Mutating an antibody against a nuclear transport factor 2 family protein

The target is a nuclear transport factor 2 family protein from Geodermatophilaceae: MQIPADPTVTVRGALDQQAGEAVWATVATVYAGFLTGDARAVDTVLDGNVTIWNHDHAPLLHGTADLDAVRAGRVDAPATGPAVATLTPREVLVDGVGEVAWCRHLLDVGYADGTTSTARVTDVLRRAGDGWLICHHHEQELPAAGLP

The starting antibody Fv is: VH: QVQLVQSGAEVKKPGASVKVSCKASGYISSSYSFSWVRQAPGQGIEWMGWIKLNKDDTNYAQKVQGRVTMTTDRSTSTAYMDLRSLRSDDTAVYYCARSTTRISIFDGYYYYNEVWGQGTTVTVSS VL: DVVMTQSPLSLPVTLGQPASISCRSSQSLLFRNGEDYLNWFQQRPGQSPRRLIYKASNRDSGVPDRFSGSGSGTDFTLKISRVEAEDVGFYYCMQLLHFPYTFGGGTKVEIK

In silico complex, binder last:
């Protein structure tokens, strides 16, 4: 089992470094779970009222109910391409104020055939007890190099 | 719905080159790639390479490295495969295939789609 | 490159009878997520290849249930439970785990 390498986490604003790294650790749980075959790992760090924009679904997803509906719908679209081998976050930047943090990073997806793709990821998080929950997620495929 | 239409059959002599075209109709995304494969008479399918549309990014099979160039023309939605220094064992049906790979980690959605062209027969003989 | 070996190369069958095609990979196709990255394709005479089975055992959309795939790791099987006239043609396995993607040499299914 291979866990993503820990990136350098840049923390700004009113959030101290330890808190910013805890925010990142929350997001990183999703990636580690995905790579070990735990498809439900993301559910452990989502707020019940989370909103999600994915690059393959134009409407904004509201809550875990909409997320589950999208998951159920994909059973009719076979997953037939190369295996996902690695998830490599980089350029991690965390800001926060009070009960809210926002985390941005690039995510490099490595496929078993050696090709890669890159997405921009923005997560907004809220404090929940001693930890954090993701209340908004946006991912968007990075445009091809050289585009304006 | 995407369709791939390839150029017509070619007869070539050893040492010549051939350029096969593959035109995509329908919706075009900047995140997909074109793959080229070939099938010699009575033989299995052999992968030749792929090209990503918007990254000028190619990868060629070692057997044809140095003799093949794959290009695209975004204005006409067409991929090209140019094979040089033809030999008799390059006689085959050449297929293009278009593929799209995307993943969403949060919902686990992994999309992969491929569509094949009809094939282009290239005959290399004296 | 990963070598994919199919057996038999030629498979004459009687209509309505079962057919079985074997595919062996020189390297394991079982990935750490528990999935086997092996597909099966059908190529009818004069046509482009059509995917039948993905990830070793999953039928693609629109594929009749007489087609089934099984196996894991290095050894895989495609079965046709009752061969119909439209099933004549070539069948290929293909691996999607190790670059470059490679195909088996094909199995010609023909009616006796």
């Amino acid at each position: 089992m291979q866990i993503p390498a820990d990136p350098t986490v840049t923390v700004r604003g009113a959030l101290d470094q330890q808190a910013g790294e805890a925010v990142w650790a929350t997001v990183a749980t999703v990636y580690a779970g995905f790579l070990t075959g735990d498809a439900r790992a993301v559910d452990t760090v989502l707020d019940g009222n989370v909103t999600i924009w994915n690059h393959d679904h134009a409407p904004l997803l509201h809550g875990t109910a909409d997320l589950d509906a999208v998951r159920a719908g994909r059973v009719d679209a076979p997953a037939t391409g190369p295996a996902v081998a690695t998830l490599t976050p980089r350029e991690v930047l965390v800001d926060g104020v009070g009960e809210v943090a926002w985390c941005r990073h690039l995510l490099d997806v490595g496929y078993a055939d050696g090709t890669t793709s890159t997405a921009r990821v923005t997560d907004v998080l809220r404090r929940a007890g001693d930890g954090w929950l993701i209340c908004h997620h946006h991912e968007q495929e990075l445009p091809a190099a050289g585009l304006p | 719905q995407v369709q791939l239409v390839q150029s017509g059959a070619e007869v070539k002599k050893p040492g010549a080159s051939v350029k096969v075209s593959c035109k995509a109709s329908g919706y075009i995304s900047s995140s997909y790639s074109f793959s080229w494969v070939r099938q010699a008479p009575g033989q299995g399918i052999e992968w030749m390479g792929w090209i990503k549309l918007n990254k000028d990014d190619t990868n060629y099979a070692q057997k044809v490295q140095g003799r093949v160039t794959m290009t695209t023309d975004r204005s006409t939605s067409t991929a090209y495969m140019d094979l040089r220094s033809l030999r008799s064992d390059d006689t085959a049906v050449y297929y293009c295939a278009r593929s799209t790979t995307r993943i969403s980690i949060f919902d686990g959605y992994y999309y992969y789609n491929e569509v094949w062209g009809q094939g282009t027969t290239v005959t290399v003989s004296s | 490159d990963v070598v994919m070996t199919q057996s038999p190369l030629s498979l004459p069958v009687t209509l309505g009878q079962p057919a079985s095609i074997s595919c062996r990979s020189s390297q394991s196709l079982l990935f750490r997520n528990g999935e086997d990255y092996l597909n099966w394709f059908q190529q009818r005479p004069g046509q482009s290849p059509r995917r039948l089975i993905y990830k070793a055992s999953n039928r693609d959309s629109g594929v009749p249930d007489r087609f089934s795939g099984s196996g894991s790791g290095t050894d895989f099987t495609l079965k046709i439970s009752r061969v119909e006239a439209e099933d004549v043609g070539f069948y290929y396995c293909m691996q999607l785990l190790h670059f470059p993607y490679t195909f088996g040499g094909g199995t010609k299914v023909e009616i006796k």

The site combines helix residues such as V30, F34 and R74, strand residues such as V109 and H137, and a loop running through P78 to V84. CDR-H3 reaches the helices and strands, while VL lies along the loop. Antibody residues are marked VH or VL, and unmarked ones belong to the target. Numbering is sequential along each chain.

All structures and binding outcomes here come from a prediction model, not from measurement. Each design is compared with the parent, the best design so far.

What happens with VH S to Y at position 104 and VH F to L at position 106? The serine hydrogen bonds to N54, and the phenylalanine sits against V30, V42, L46 and H137.

Prediction: The design comes out ahead and becomes the parent. The tyrosine rests on N54 and H55 and hydrogen bonds to D56. The leucine keeps V30 and H137 but trades V42 and L46 for I52 and L67, and VH R102 gains a salt bridge to E141. The loop may fit better overall, though neither mutation can be credited alone.

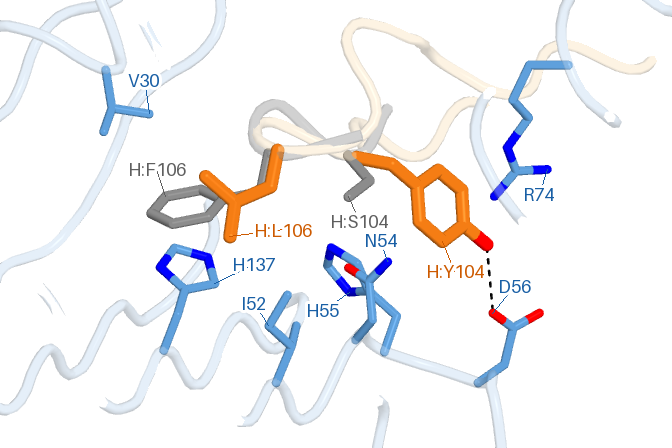
VH S to Y at position 104 and F to L at position 106 near V30, I52, H55 and D56, with old side chains gray, new ones orange and target residues blue. Each close-up shows one of several predicted models, with close polar atoms joined by dashes; only those that persist from model to model count as bonds in the text.

What about VH K to S at position 55 with VH D to E at position 107? The lysine has no lasting target contact, while the aspartate hydrogen bonds to N54 and forms a salt bridge with R74.

Prediction: Computed binding is essentially unchanged, and the parent stays. Glutamate keeps both interactions and also touches V70, so either acid seems to serve here.

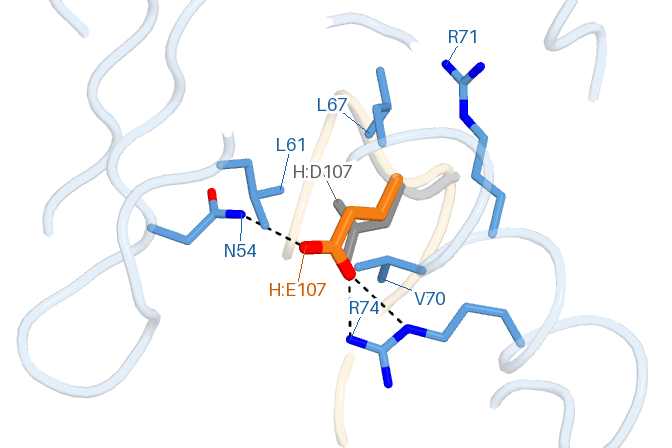
VH D to E at position 107, with N54, V70 and R74.

How does VH R to D at position 102 fare alongside VL L to Y at position 97? The arginine lies against H55 and forms salt bridges with D56 and E141. The leucine grazes A83 and A112.

Prediction: The calculation strongly disfavors the pair and finds no reliable placement for the antibody. An acid facing D56 and E141 would plausibly be repelled, though the bulkier tyrosine may contribute.

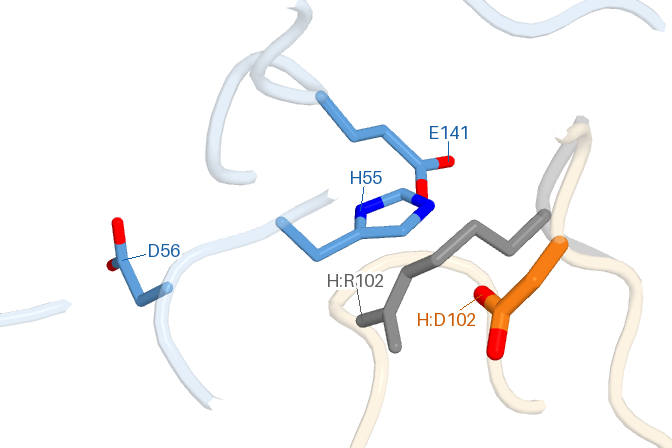
VH R to D at position 102, with H55, D56 and E141.

What follows from VH R to S at position 102 and VL F to K at position 31? The arginine pairs with D56 and E141, and the phenylalanine rests on A83.

Prediction: The predicted effect is strongly negative. The antibody shifts, the serine offers only a hydrogen bond to E141, and the lysine finds no stable partner. VH Y104 also loses its bond to D56. Both the lost charge and the lost ring may matter.

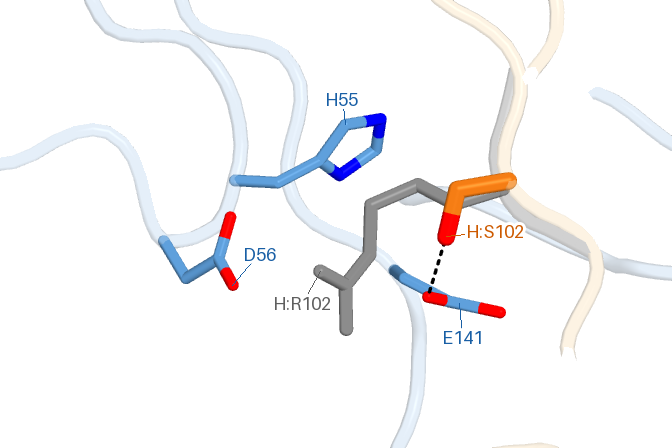
VH R to S at position 102, with H55, D56 and E141.

What do VH S to H at position 30 and VH R to K at position 102 do together? The serine touches P143 and hydrogen bonds to the L142 backbone, while the arginine bridges D56 and E141.

Prediction: They are predicted to diminish binding. The histidine only brushes L147, and the lysine keeps the salt bridge to D56 but not E141. Either loss could be responsible.

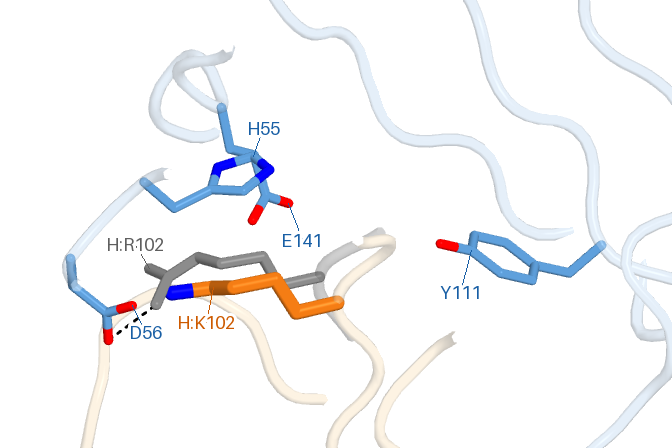
VH R to K at position 102, with H55, D56 and E141.

How does the target respond to VH Y to W at position 109 and VL N to T at position 39? The tyrosine lies against R74, P78 and A79, and the asparagine just reaches T80.

Prediction: The design comes out about level in the calculation, so the parent is kept. Tryptophan covers the same residues and adds a hydrogen bond to the A77 backbone. The threonine makes no lasting contact and VL L96 loses P82, so gains and losses may cancel.

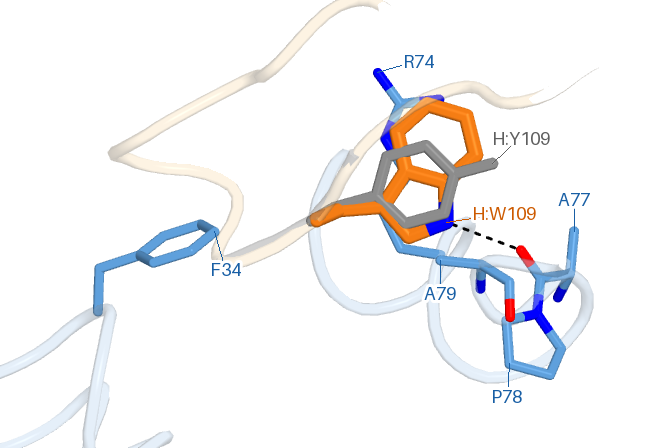
VH Y to W at position 109, with R74, A77, P78 and A79.

What about VH S to A at position 30 and VH S to D at position 33? The first serine contacts L142 and P143, and the second grazes T115.

Prediction: This design comes out behind. The alanine gives up those contacts, though its backbone bonds to E141. The aspartate still only grazes T115, while VH W50 loses G114 and T115. A looser fit at this edge may be the cost.

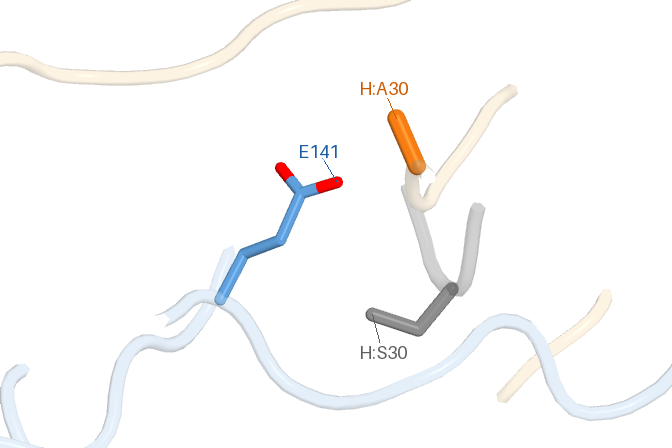
VH S to A at position 30 near E141, with the parent overlaid on the new pose.

What comes of VH Y to N at position 104 and VH Y to I at position 109? The first tyrosine engages N54, H55 and D56, and the second covers R74, P78 and A79.

Prediction: Modelled binding is sharply diminished, with no trustworthy pose to inspect. The smaller side chains probably cannot replace the broad surfaces of the rings, but their separate effects are unknown.

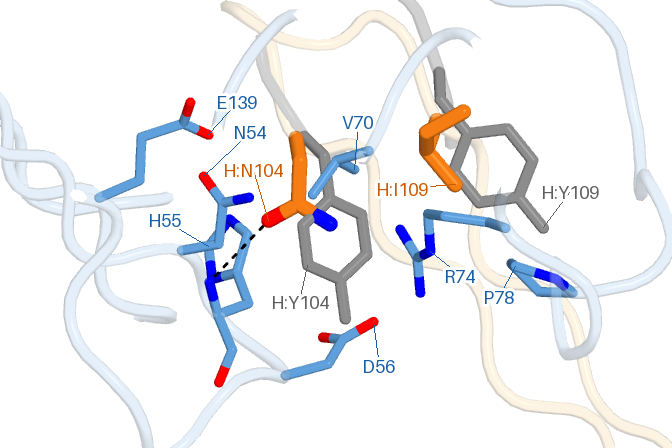
VH Y to N at position 104 and Y to I at position 109, with N54, H55, D56, R74 and P78.

What happens with VH T to I at position 101 and VL R to I at position 32? The threonine touches Y111. The arginine touches Q2 and hydrogen bonds to the A85 backbone.

Prediction: The pair is predicted to boost binding and is carried forward. VH I101 reaches P82 as well as Y111, and VL I32 settles against M1, L35 and T36. VH I103 regains V84, although VL Y101 loses a hydrogen bond to D113. Both isoleucines meet largely nonpolar surfaces, which likely explains their joint benefit.

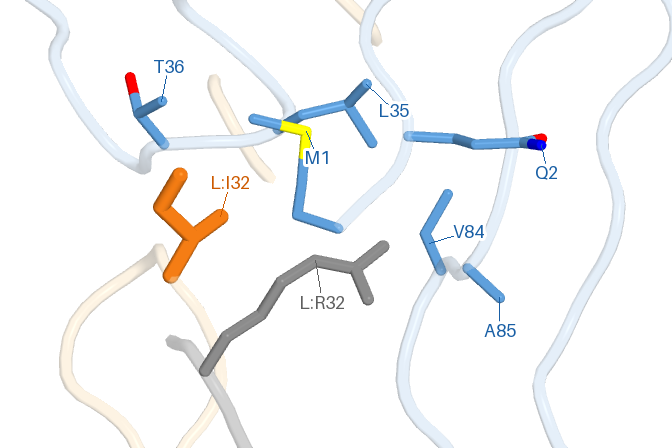
VL R to I at position 32, with M1, Q2, L35, T36 and A85.

How does VH D to E at position 107 fare with VL L to N at position 97? The aspartate holds N54 and R74, and the leucine skims A83 and A112.

Prediction: The calculation disfavors this design. Glutamate again keeps both partners and the asparagine skims A112, but VL I32 and VL N33 lose T36. Since glutamate was tolerated earlier, the asparagine is the likelier cause, though the parent has changed too.

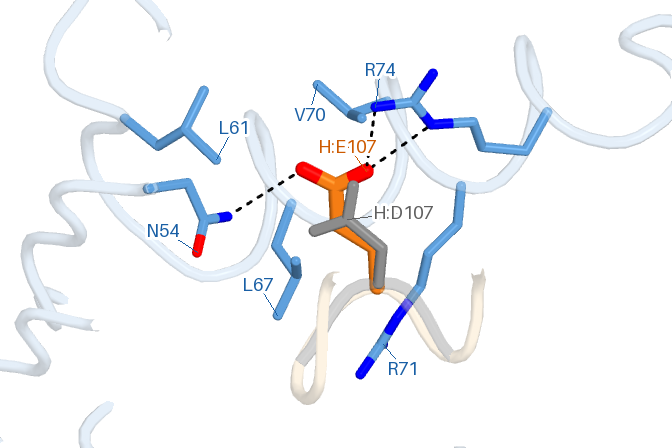
VH D to E at position 107, with N54, V70 and R74.

What if VH D to E at position 107 comes with VH L to T at position 106? The aspartate bonds to N54 and R74, and the leucine nestles among V30, I52, L67 and H137.

Prediction: The design falls far behind, and its position on the target is uncertain. Threonine is probably too small and polar for this mostly hydrophobic pocket, although it is not tested alone.

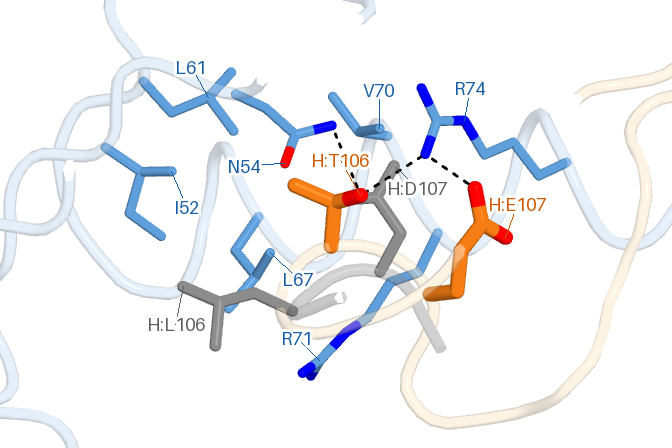
VH L to T at position 106 and D to E at position 107, with I52, N54, L67 and R74.

What do VH I to Y at position 103 and VH Y to R at position 110 bring? The isoleucine contacts F34, V84 and V109. The tyrosine lies along A79, G81 and V84 and hydrogen bonds to the backbone of G81 and P82.

Prediction: The predicted effect is large and negative. VH Y103 loses F34 while gaining Y111, and VH R110 abandons the loop's hydrogen bonds for F34 and A83. VH R102 also loses E141 and VH L106 loses L67, suggesting a disturbance across CDR-H3.

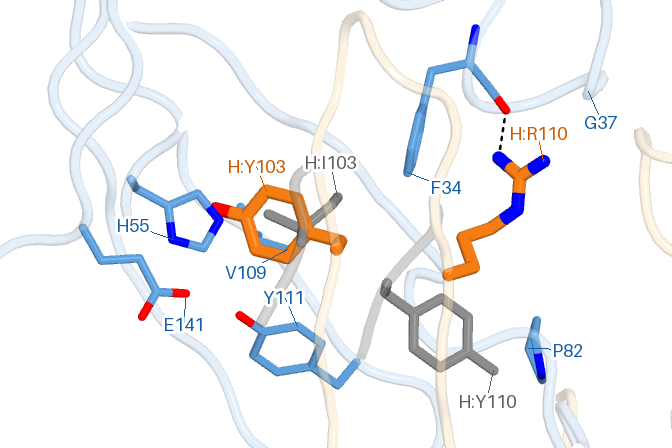
VH I to Y at position 103 and Y to R at position 110, with F34, H55, P82, V109 and Y111.

What about VH L to F at position 53 and VL I to E at position 32? The leucine has no regular partner, while the isoleucine sits against M1, L35 and T36.

Prediction: Binding is expected to diminish. The phenylalanine only brushes A144, and the glutamate leaves L35 and T36 for faint contact with M1 and Q2. A charge seems poorly suited to this patch.

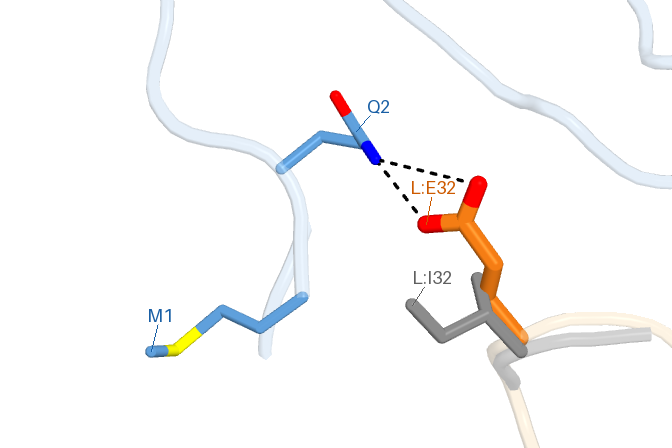
VL I to E at position 32 near M1 and Q2, with the parent overlaid on the new pose.

Where do VH S to L at position 29 and VL H to Y at position 98 lead? The serine makes no sustained contact, and the histidine grazes A112.

Prediction: The pair is disfavored by the calculation. The new residues engage no more than the old ones, and VL F99 loses A112. The contacts do little to explain the result.

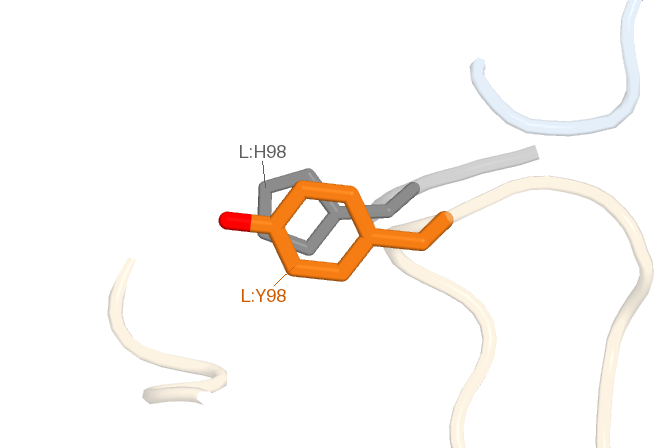
VL H to Y at position 98, with no target residue close enough to draw.

What happens when VH R to K at position 102 joins VL Y to T at position 101? The arginine touches H55 and pairs with D56 and E141, while the tyrosine contacts P82 and D113.

Prediction: The calculation favors this design, which becomes the parent. The lysine keeps H55 without either salt bridge, the threonine keeps D113, and VL N39 gains a hydrogen bond to the T80 backbone. These contacts do not readily explain the gain. Lysine also appeared in a design that came out behind, so its accompanying mutation or the different parent may make the difference.

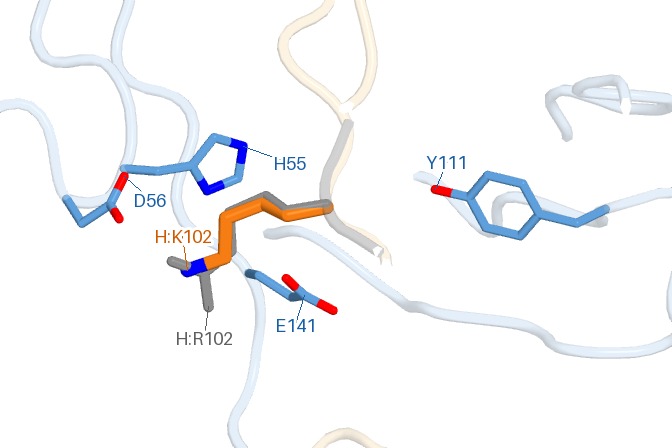
VH R to K at position 102, with H55, D56, Y111 and E141.

How do VH Y to F at position 110 and VL I to L at position 32 fare? The tyrosine touches A79, G81, V84 and Y111 and bonds to the G81 and P82 backbone. The isoleucine contacts M1, L35 and T36.

Prediction: The design comes out far behind. Phenylalanine still touches G81 and V84 but makes neither hydrogen bond, and leucine retains only T36. The missing hydroxyl is a likely cause, and the altered branching may add to it.

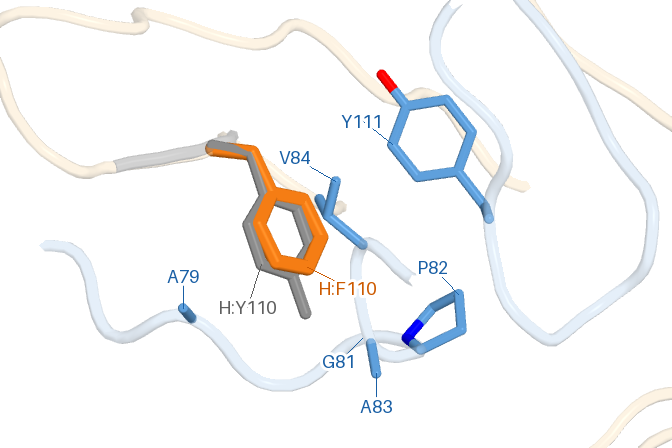
VH Y to F at position 110, with G81, P82, V84 and Y111.

The best design comes out far ahead of the start in the prediction, with a confidently modelled interface. In VH it carries T to I at position 101, R to K at position 102, S to Y at position 104 and F to L at position 106. In VL it carries R to I at position 32 and Y to T at position 101.

Its sequence is: VH: QVQLVQSGAEVKKPGASVKVSCKASGYISSSYSFSWVRQAPGQGIEWMGWIKLNKDDTNYAQKVQGRVTMTTDRSTSTAYMDLRSLRSDDTAVYYCARSTIKIYILDGYYYYNEVWGQGTTVTVSS VL: DVVMTQSPLSLPVTLGQPASISCRSSQSLLFINGEDYLNWFQQRPGQSPRRLIYKASNRDSGVPDRFSGSGSGTDFTLKISRVEAEDVGFYYCMQLLHFPTTFGGGTKVEIK

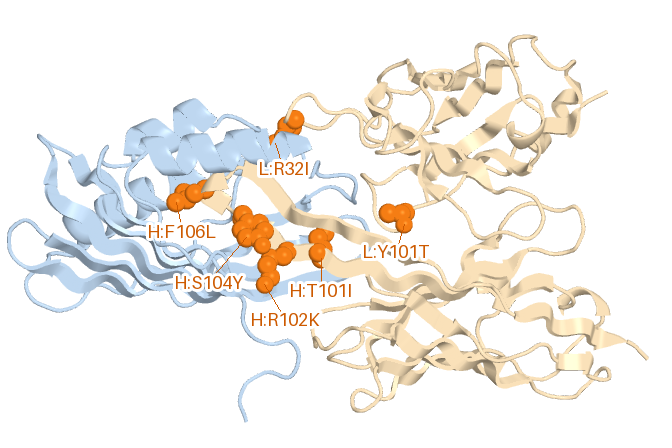
The final complex, with the target pale blue, the antibody pale orange and side chains that differ from the start as orange spheres.

For this target, the predictions favor a CDR-H3 with a hydrophobic center: isoleucine at VH 101 against P82 and Y111, isoleucines at VH 103 and 105 around F34, and leucine at VH 106 among V30, I52 and L67. Around that center they favor tyrosine at VH 104, an acid at VH 107 facing R74, an aromatic ring at VH 109, and tyrosine at VH 110 to bond with the target loop's backbone. VH 102 appears to want lysine or arginine, even where no salt bridge persists. In VL, they favor isoleucine at position 32 beside L35 and accept a small threonine at position 101.

Because the mutations come in pairs, these preferences are inferences. The predictions argue against removing the positive charge at VH 102, shrinking both rings at VH 104 and 109, putting a small polar residue at VH 106, replacing the tyrosine at VH 110, or placing a charge at VL 32.